# Editing a minibinder against a GrpB family protein

The target is a GrpB family protein from *Faecalibaculum rodentium*.

Target sequence: MTKTLEDMSLEELWQLFPIVLTSHQDCWKDWYSQEAAALKQLLPAGTKVHHIGSTAVPGIPAKPIVDILACLPMAAEFPACRRVLEKTGWICMSQSDSRMSFNKGYTDTGFADRVFHLHLRLPGDEDELYFRDWLTAHPEDAALYEALKLDLWRKHEHDRDGYTAAKTGFVERITKLARERAGLSARDLP

Starting binder: MFFFFDPENISYKELKKEFEEFLEFFREAKKSGEYSKEELEEYREEFIYFLYSLLFFLDSQDF

Backbone model:
């Protein structure tokens, strides 16, 4: 296809950026590890870097986009972090006073061979770790979550707010259970 | 670059509508002959960023 992106229909654009449920790939852990090592050299001392999302849950299918959570020590670090990350191929997608998100691998010819989302957070804003750990321990819930996300993606022209409410309820319930379990385990662990 | 969305505060329908309106503007601007190559390249970069924002929203905010 020799069309430029702006001459394509939305349907043609989606074909360049296909997001399909893929069986778990062992290589996603390696992709994460390589990026995490680079991020730890770029980001402030004390930053904690984690593999999150469905690609971090062994044995379940996932969209082939590797999610990374980086917990910065303080909000004052955000502007310098943004400047450094943008020089190394990260594209800032959103920001607020307490969060910043990036992609790496979106290109004007489609997805690159490896695609990442990076989520910069502050201490205490790490629900995704609890959610990840729960899904790792409960494969049926992981499969339900991925099926729900894929169904919502396919029905983007239908009532997304209704599906959003169902997804939010699921995520909140699982995250609450996971945090409560971690609180009990923290009291009993060495 | 401008951020066109806050994932917690904009619907997909609104984001898609804004994307389609910008694309229509950009296509019209290319046809008009009234813009420099430099201006059209800036609009193309904004279109690409808007497309990436739409893709990012759909993947990360499948709620």
């Amino acid at each position: 296809m020799t069309k430029t992106l702006e001459d394509m229909s939305l349907e043609e654009l989606w074909q360049l950026f296909p997001i399909v449920l893929t069986s778990h790939q062992d290589c996603w852990k390696d992709w994460y590890s390589q990026e995490a090592a680079a991020l730890k050299q770029l980001l402030p001392a004390g930053t904690k870097v984690h593999h999150i999302g469905s690609t971090a849950v062994p044995g379940i299918p996932a969209k082939p986009i590797v999610d990374i959570l980086a917990c910065l020590p303080m909000a004052a670090e955000f502007p310098a972090c943004r400047r450094v990350l943008e020089k190394t191929g990260w594209i800032c997608m959103s920001q607020s006073d307490s969060r910043m998100s990036f992609n790496k691998g979106y290109t004007d010819t489609g997805f690159a061979d490896r695609v990442f989302h990076l989520h910069l957070r502050l201490p205490g804003d790490e629900d995704e770790l609890y959610f990840r750990d729960w899904l790792t321990a409960h494969p049926e819930d992981a499969a339900l979550y991925e099926a729900l996300k894929l169904d919502l993606w396919r029905k983007h022209e239908h009532d997304r707010d209704g599906y959003t409410a169902a997804k939010t309820g699921f995520v909140e319930r699982i995250t609450k259970l996971a945090r409560e379990r971690a609180g009990l385990s923290a009291r009993d662990l060495p | 670059m401008f951020f066109f969305f806050d994932p917690e505060n904009i619907s997909y329908k609104e984001l898609k509508k804004e994307f389609e309106e910008f694309l229509e503007f950009f296509r019209e601007a290319k046809k008009s002959g009234e813009y420099s190559k430099e201006e059209l390249e800036e609009y193309r970069e904004e279109f690409i960023y808007f497309l990436y924002s739409l893709l990012f929203f759909l993947d990360s905010q499948d709620f």

None of these binders was made or tested, and all structures and binding effects are predictions.

## Both helices and the chain ends

The first variant was Phe5→Val/Tyr12→Phe/Phe26→Tyr. Binder Phe5 grazed target Met93, while Tyr12 and Phe26 lay against target Arg160 and Glu6. Compared with the starting design, our initial reference, predicted binding was about equivalent. Both new rings kept those partners, suggesting that a hydroxyl mattered little at either site. The edits were dropped.

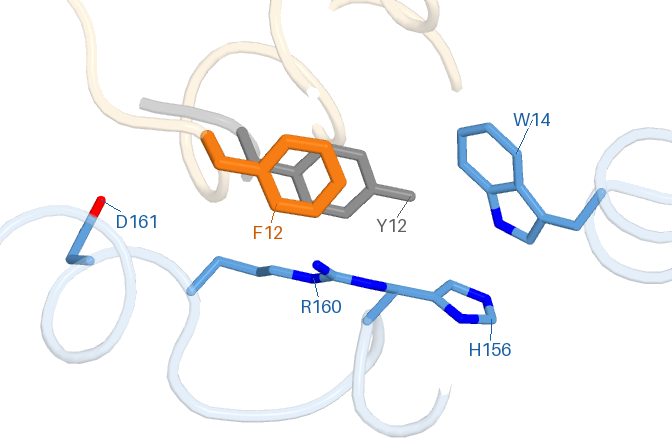
Tyr12→Phe near target Trp14, Arg160 and Asp161, with the old side chain gray, the new one orange and target residues blue. Dashes in these pictures mark polar contacts in a single prediction; some don't hold up in repeat predictions, and the text doesn't count them.

Next came Asp6→Asn/Tyr49→His/Leu58→Arg. Asp6 had no stable partner, Tyr49 touched target Ile91, Cys92 and Met93, and Leu58 met target Trp14 and Arg160. This variant was expected to surpass the reference, and replaced it. His49 kept a hydrogen bond to the target's Cys92 backbone, while Arg58 bonded to its Phe17 backbone and reached Ile19. Arginine's long stem and polar tip may suit that mixed surface, though no edit was tried alone.

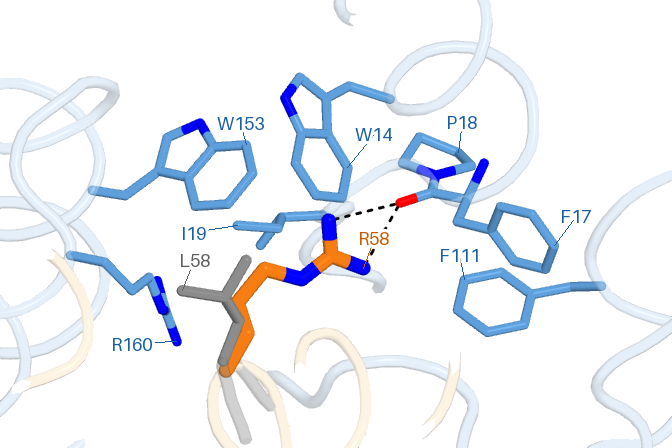
Leu58→Arg among target Trp14, Phe17, Ile19 and Arg160.

In Leu54→Val/Phe56→Leu/Phe63→Tyr, the original residues touched target Trp14 (from 54), Met93, Ser101 and His117 (from 56), and Ile52 and Glu128 (from 63). Binding was presumably much reduced. Tyr63 hydrogen-bonded to target Glu128, but Leu56 retained only Met93. Shrinking two hydrophobic side chains may have cost more than the new bond returned.

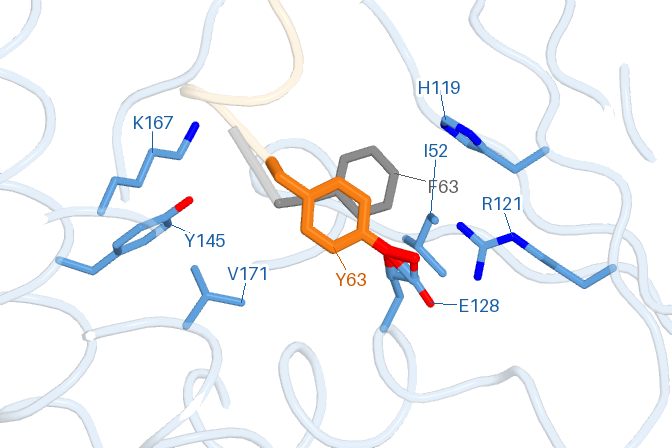
Phe63→Tyr near target Ile52, Glu128 and Tyr145.

Phe26→Tyr/Arg44→Ser changed two neighbors of target Glu6, with Arg44 forming salt bridges to both it and target Asp108. Essentially no effect on affinity was predicted, and the reference stayed. Tyr26 remained against Glu6 and Ser44 hydrogen-bonded to it, so a small polar residue could apparently stand in for the arginine.

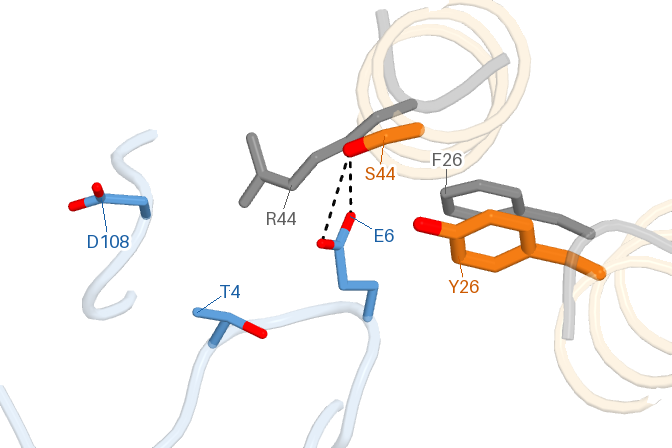
Arg44→Ser and Phe26→Tyr beside target Thr4, Glu6 and Asp108.

Ser11→Lys/Phe19→Glu/Asp59→Phe followed. Ser11 skimmed target Asp161, Phe19 covered target Leu10 and Leu13, and Asp59 paired with target Lys63. The modelled result was far looser binding. Phe59 found several hydrophobic neighbors but could not form the salt bridge, and Glu19 put a charge beside target Leu10 while losing Leu13. Either mismatch could have been responsible.

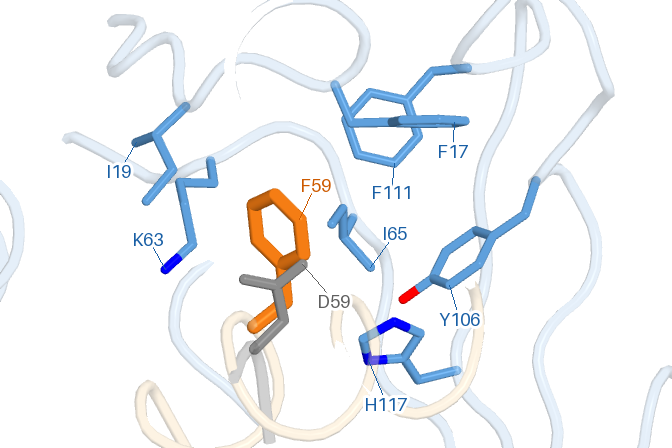
Asp59→Phe among target Phe17, Lys63, Ile65 and Phe111.

## Around the target's Glu6 and Trp14

Arg27→Thr/Leu54→Phe altered an arginine that hydrogen-bonded to the backbone of target Glu6 and Met8, and the leucine against target Trp14. The variant was expected to fall short of the reference. Phe54 still met Trp14, but Thr27 made no lasting contact, and salt bridges from binder Lys30 to target Glu6 and binder Arg44 to target Asp108 disappeared. Threonine was probably too short to reach that backbone.

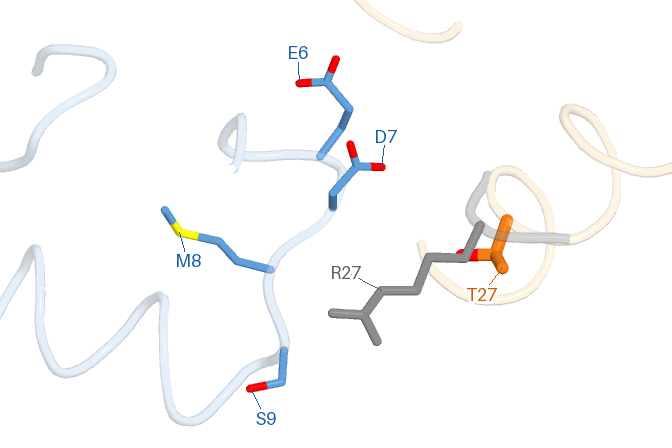
Arg27→Thr beside target Glu6, Asp7 and Met8.

Tyr12→Phe/Phe26→Met/Leu54→Asn involved residues resting on target Arg160, Glu6 and Trp14, respectively. Predicted binding was sharply reduced. Phe12 and Met26 kept their partners, whereas Asn54 lost the tryptophan. Since Phe12 had been tolerated earlier, the likeliest cause was a polar amide replacing a hydrophobic contact, although Met26 could have contributed.

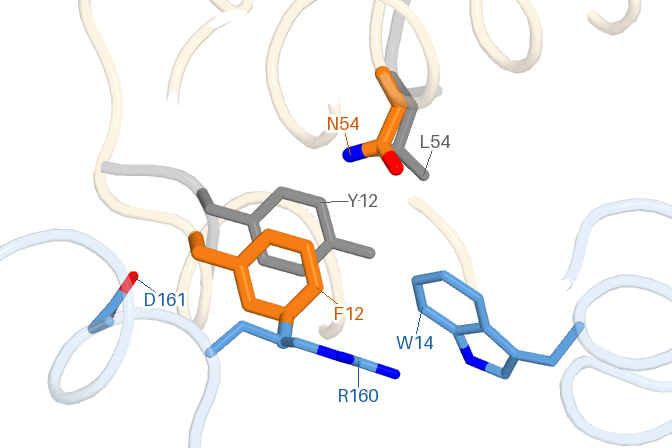
Tyr12→Phe and Leu54→Asn with target Trp14, Arg160 and Asp161.

Before Lys16→Met/Leu51→Phe/Phe56→Ile, Lys16 brushed target Trp14, Leu51 touched target Leu13, and Phe56 spanned target Met93, Ser101 and His117. The computed effect on affinity was strongly detrimental. Met16 reached target Leu10 and Phe51 added target Trp14 and Phe17, but Ile56 lost Ser101 and His117 while picking up Tyr106. A branched side chain may fit that site less well than a flat ring.

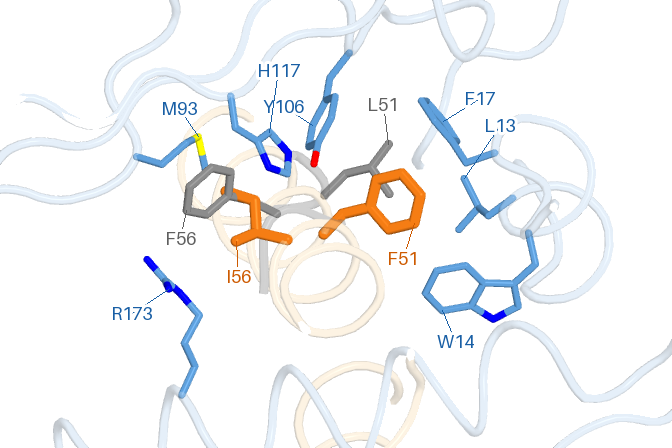
Phe56→Ile and Leu51→Phe with target Leu13, Trp14, Phe17, Met93 and His117.

Tyr12→Arg/Glu20→Tyr/Arg44→Asp replaced residues contacting target Arg160, Leu10 and the Glu6/Asp108 pair, respectively. Far weaker binding was predicted. The binder could not be placed reliably, so there were no new contacts to interpret. Repulsion is a plausible cause: in the old pose, Arg12 would face an arginine and Asp44 two acids.

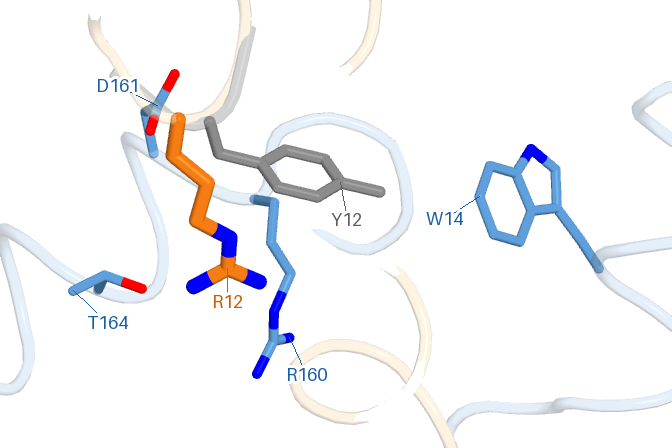
Tyr12→Arg, with the variant laid onto the reference's pose, near target Trp14, Arg160 and Asp161.

## Helix 2 and the target's sheet

Arg44→Gly/Phe56→Leu revisited the arginine bridging target Glu6 and Asp108 and the ring on target Met93, Ser101 and His117. The variant was expected to bind less well than the reference. Gly44 had no steady partner, and glycine can destabilize a helix. Leu56 kept all the ring's neighbors this time, so the contacts do not show whether it shared the blame.

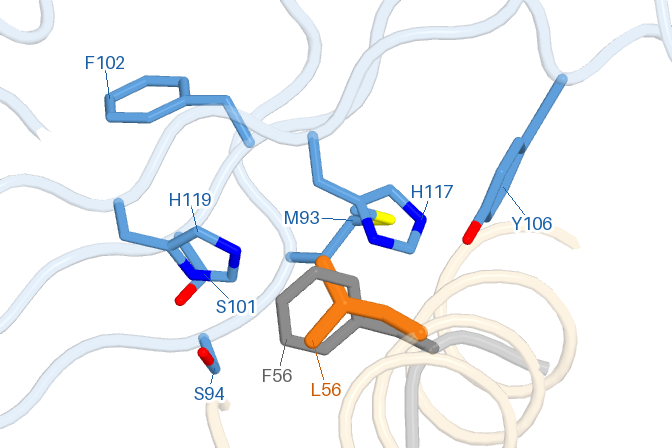
Phe56→Leu among target Met93, Ser101, Tyr106 and His117.

Ile48→Val/Phe56→Pro changed that same ring along with an isoleucine touching target Leu5. Binding was presumably greatly weakened. Val48 only grazed Leu5, while Pro56 still reached target Met93 and His117 but lost Ser101. Proline lacks the backbone NH that a helix needs, so it may also have distorted helix 2.

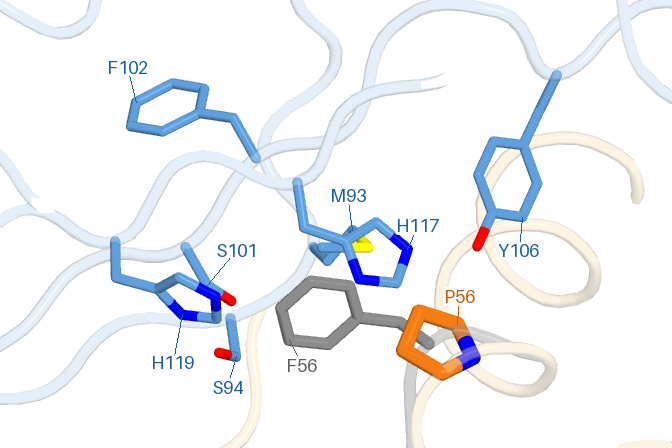
Phe56→Pro near target Met93, Ser101, Tyr106 and His117.

In Lys16→Arg/Tyr52→Leu, the lysine had lightly touched target Trp14. The tyrosine had lain across target Ile91, Met93, Tyr106 and Thr107, hydrogen-bonding to the Tyr106 backbone. The predicted effect on affinity was detrimental. Arg16 behaved much like lysine, but Leu52 lost Thr107 and the hydrogen bond, pointing to the missing ring, its hydroxyl or both.

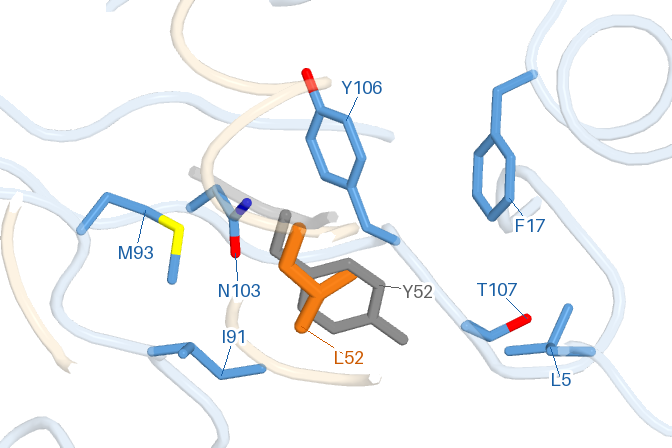
Tyr52→Leu among target Ile91, Met93, Tyr106 and Thr107.

Phe4→Ile/Tyr52→Phe edited that tyrosine again, together with a loop residue lying on target Met93, Ser94 and Gln95. This produced tighter predicted binding, and the variant became the reference. Phe52 gave up the hydrogen bond but kept the tyrosine's neighbors and added target Phe17, suggesting that the ring was what this largely hydrophobic site needed. Ile4 reached target Arg82 and Cys92, and binder Phe5 formed a backbone hydrogen bond with target Gln95. The gain could have come from either edit.

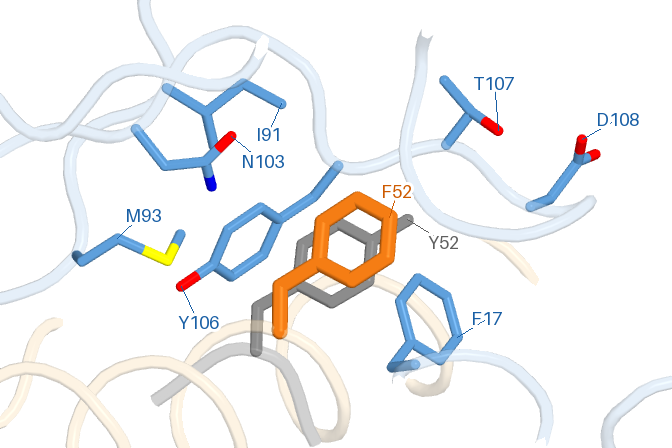
Tyr52→Phe among target Phe17, Ile91, Met93, Tyr106 and Thr107.

Ile48→Phe/Leu54→Gln started from light contacts with target Leu5 and Asp108 at position 48, and the Trp14 contact at 54. The variant was expected to fall far short of the reference. Phe48 met target Ile91, Thr107 and Asp108, but the pose shifted and binder Ile4 lost most of its partners. Gln54, like asparagine before it, left Trp14. Both crowding at 48 and polarity at 54 were plausible causes.

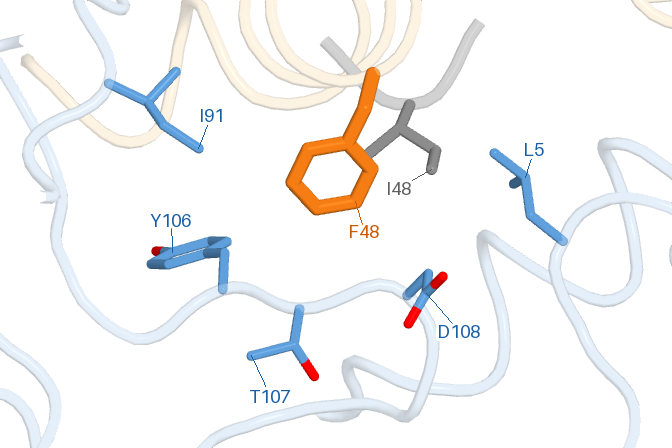
Ile48→Phe near target Leu5, Ile91, Thr107 and Asp108.

## Helix 1 and its surroundings

Next was Leu23→Arg/Phe57→Tyr/Phe63→Gln. Leu23 rested on target Glu6, Phe57 had no stable partner, and Phe63 touched target Glu128 while its backbone bonded to target Tyr145. Predicted binding was enhanced, making this the new reference. Arg23 took over the hydrogen bonds to the target's Glu6 and Met8 backbone from binder Arg27, which now formed a salt bridge with target Asp7. Tyr57 remained unengaged and Gln63 kept the Tyr145 bond. Extra positive charge at the acidic patch is a likely, though unisolated, explanation.

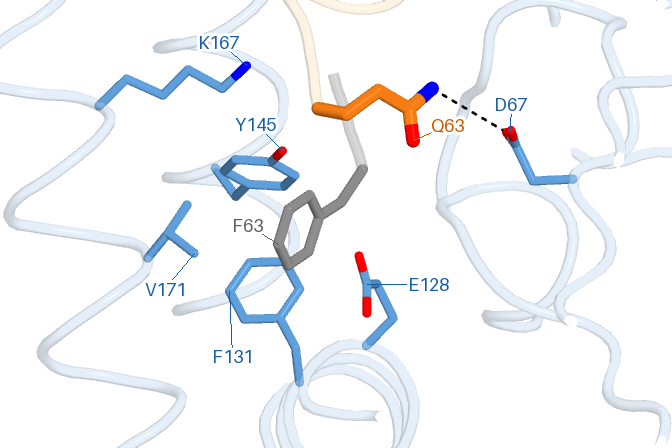
Phe63→Gln near target Glu128, Tyr145 and Lys167.

Arg27→Lys/Leu51→Trp changed the arginine now beside target Glu6 and Asp7 and the leucine on target Leu13. Little effect on affinity was predicted, so the reference stayed. Lys27 made no persistent contact, but binder Lys30 picked up Asp7, and Trp51 spread across target Leu13, Trp14 and Phe17. Gains and losses may have cancelled.

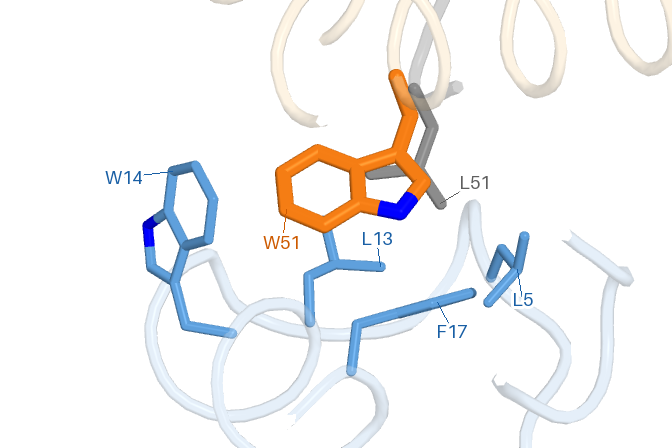
Leu51→Trp beside target Leu5, Leu13, Trp14 and Phe17.

## The interface as a whole

The best design carried Phe4→Ile/Asp6→Asn/Leu23→Arg/Tyr49→His/Tyr52→Phe/Phe57→Tyr/Leu58→Arg/Phe63→Gln. It was predicted to bind far better than the start, with a confidently modelled interface.

Final binder: MFFIFNPENISYKELKKEFEEFREFFREAKKSGEYSKEELEEYREEFIHFLFSLLFYRDSQDQ

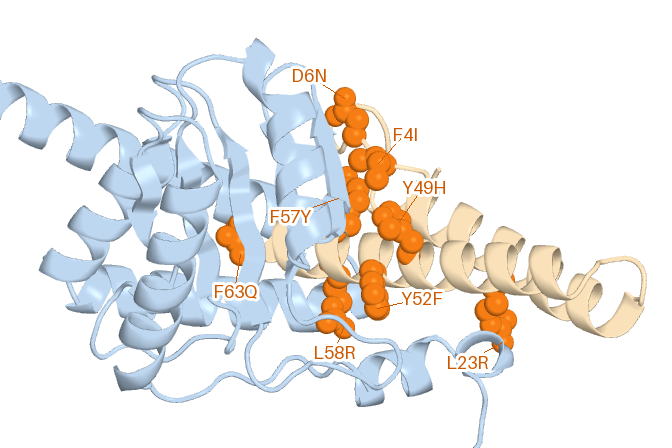
The final complex, with the target pale blue, the binder pale orange and side chains that differ from the start as orange spheres.

The predictions favor a hydrophobic face on binder helix 2, with phenylalanines at 52 and 56 over target Met93 and Tyr106, and leucines at 54 and 55 against target Trp14. Every variant that replaced Leu54 or Phe56 fared worse, though always with other edits present. Position 51 appeared to have room for a larger ring.

Around that face, they favor long basic side chains at binder 23, 27 and 30 for target Glu6 and Asp7, Arg58 reaching the target's Phe17 backbone, and acids at 59 and 62 for target Lys63. Binder Phe19 covers target Leu10, while Ile4 and Phe5 lie along the target strand around Ser94.

The substitutions to avoid, judging from these combined edits, are polar residues at 54, nonaromatic ones at 52 or 56, glycine or proline within helix 2, and charges that face their own kind, such as an acid at 44 or arginine at 12.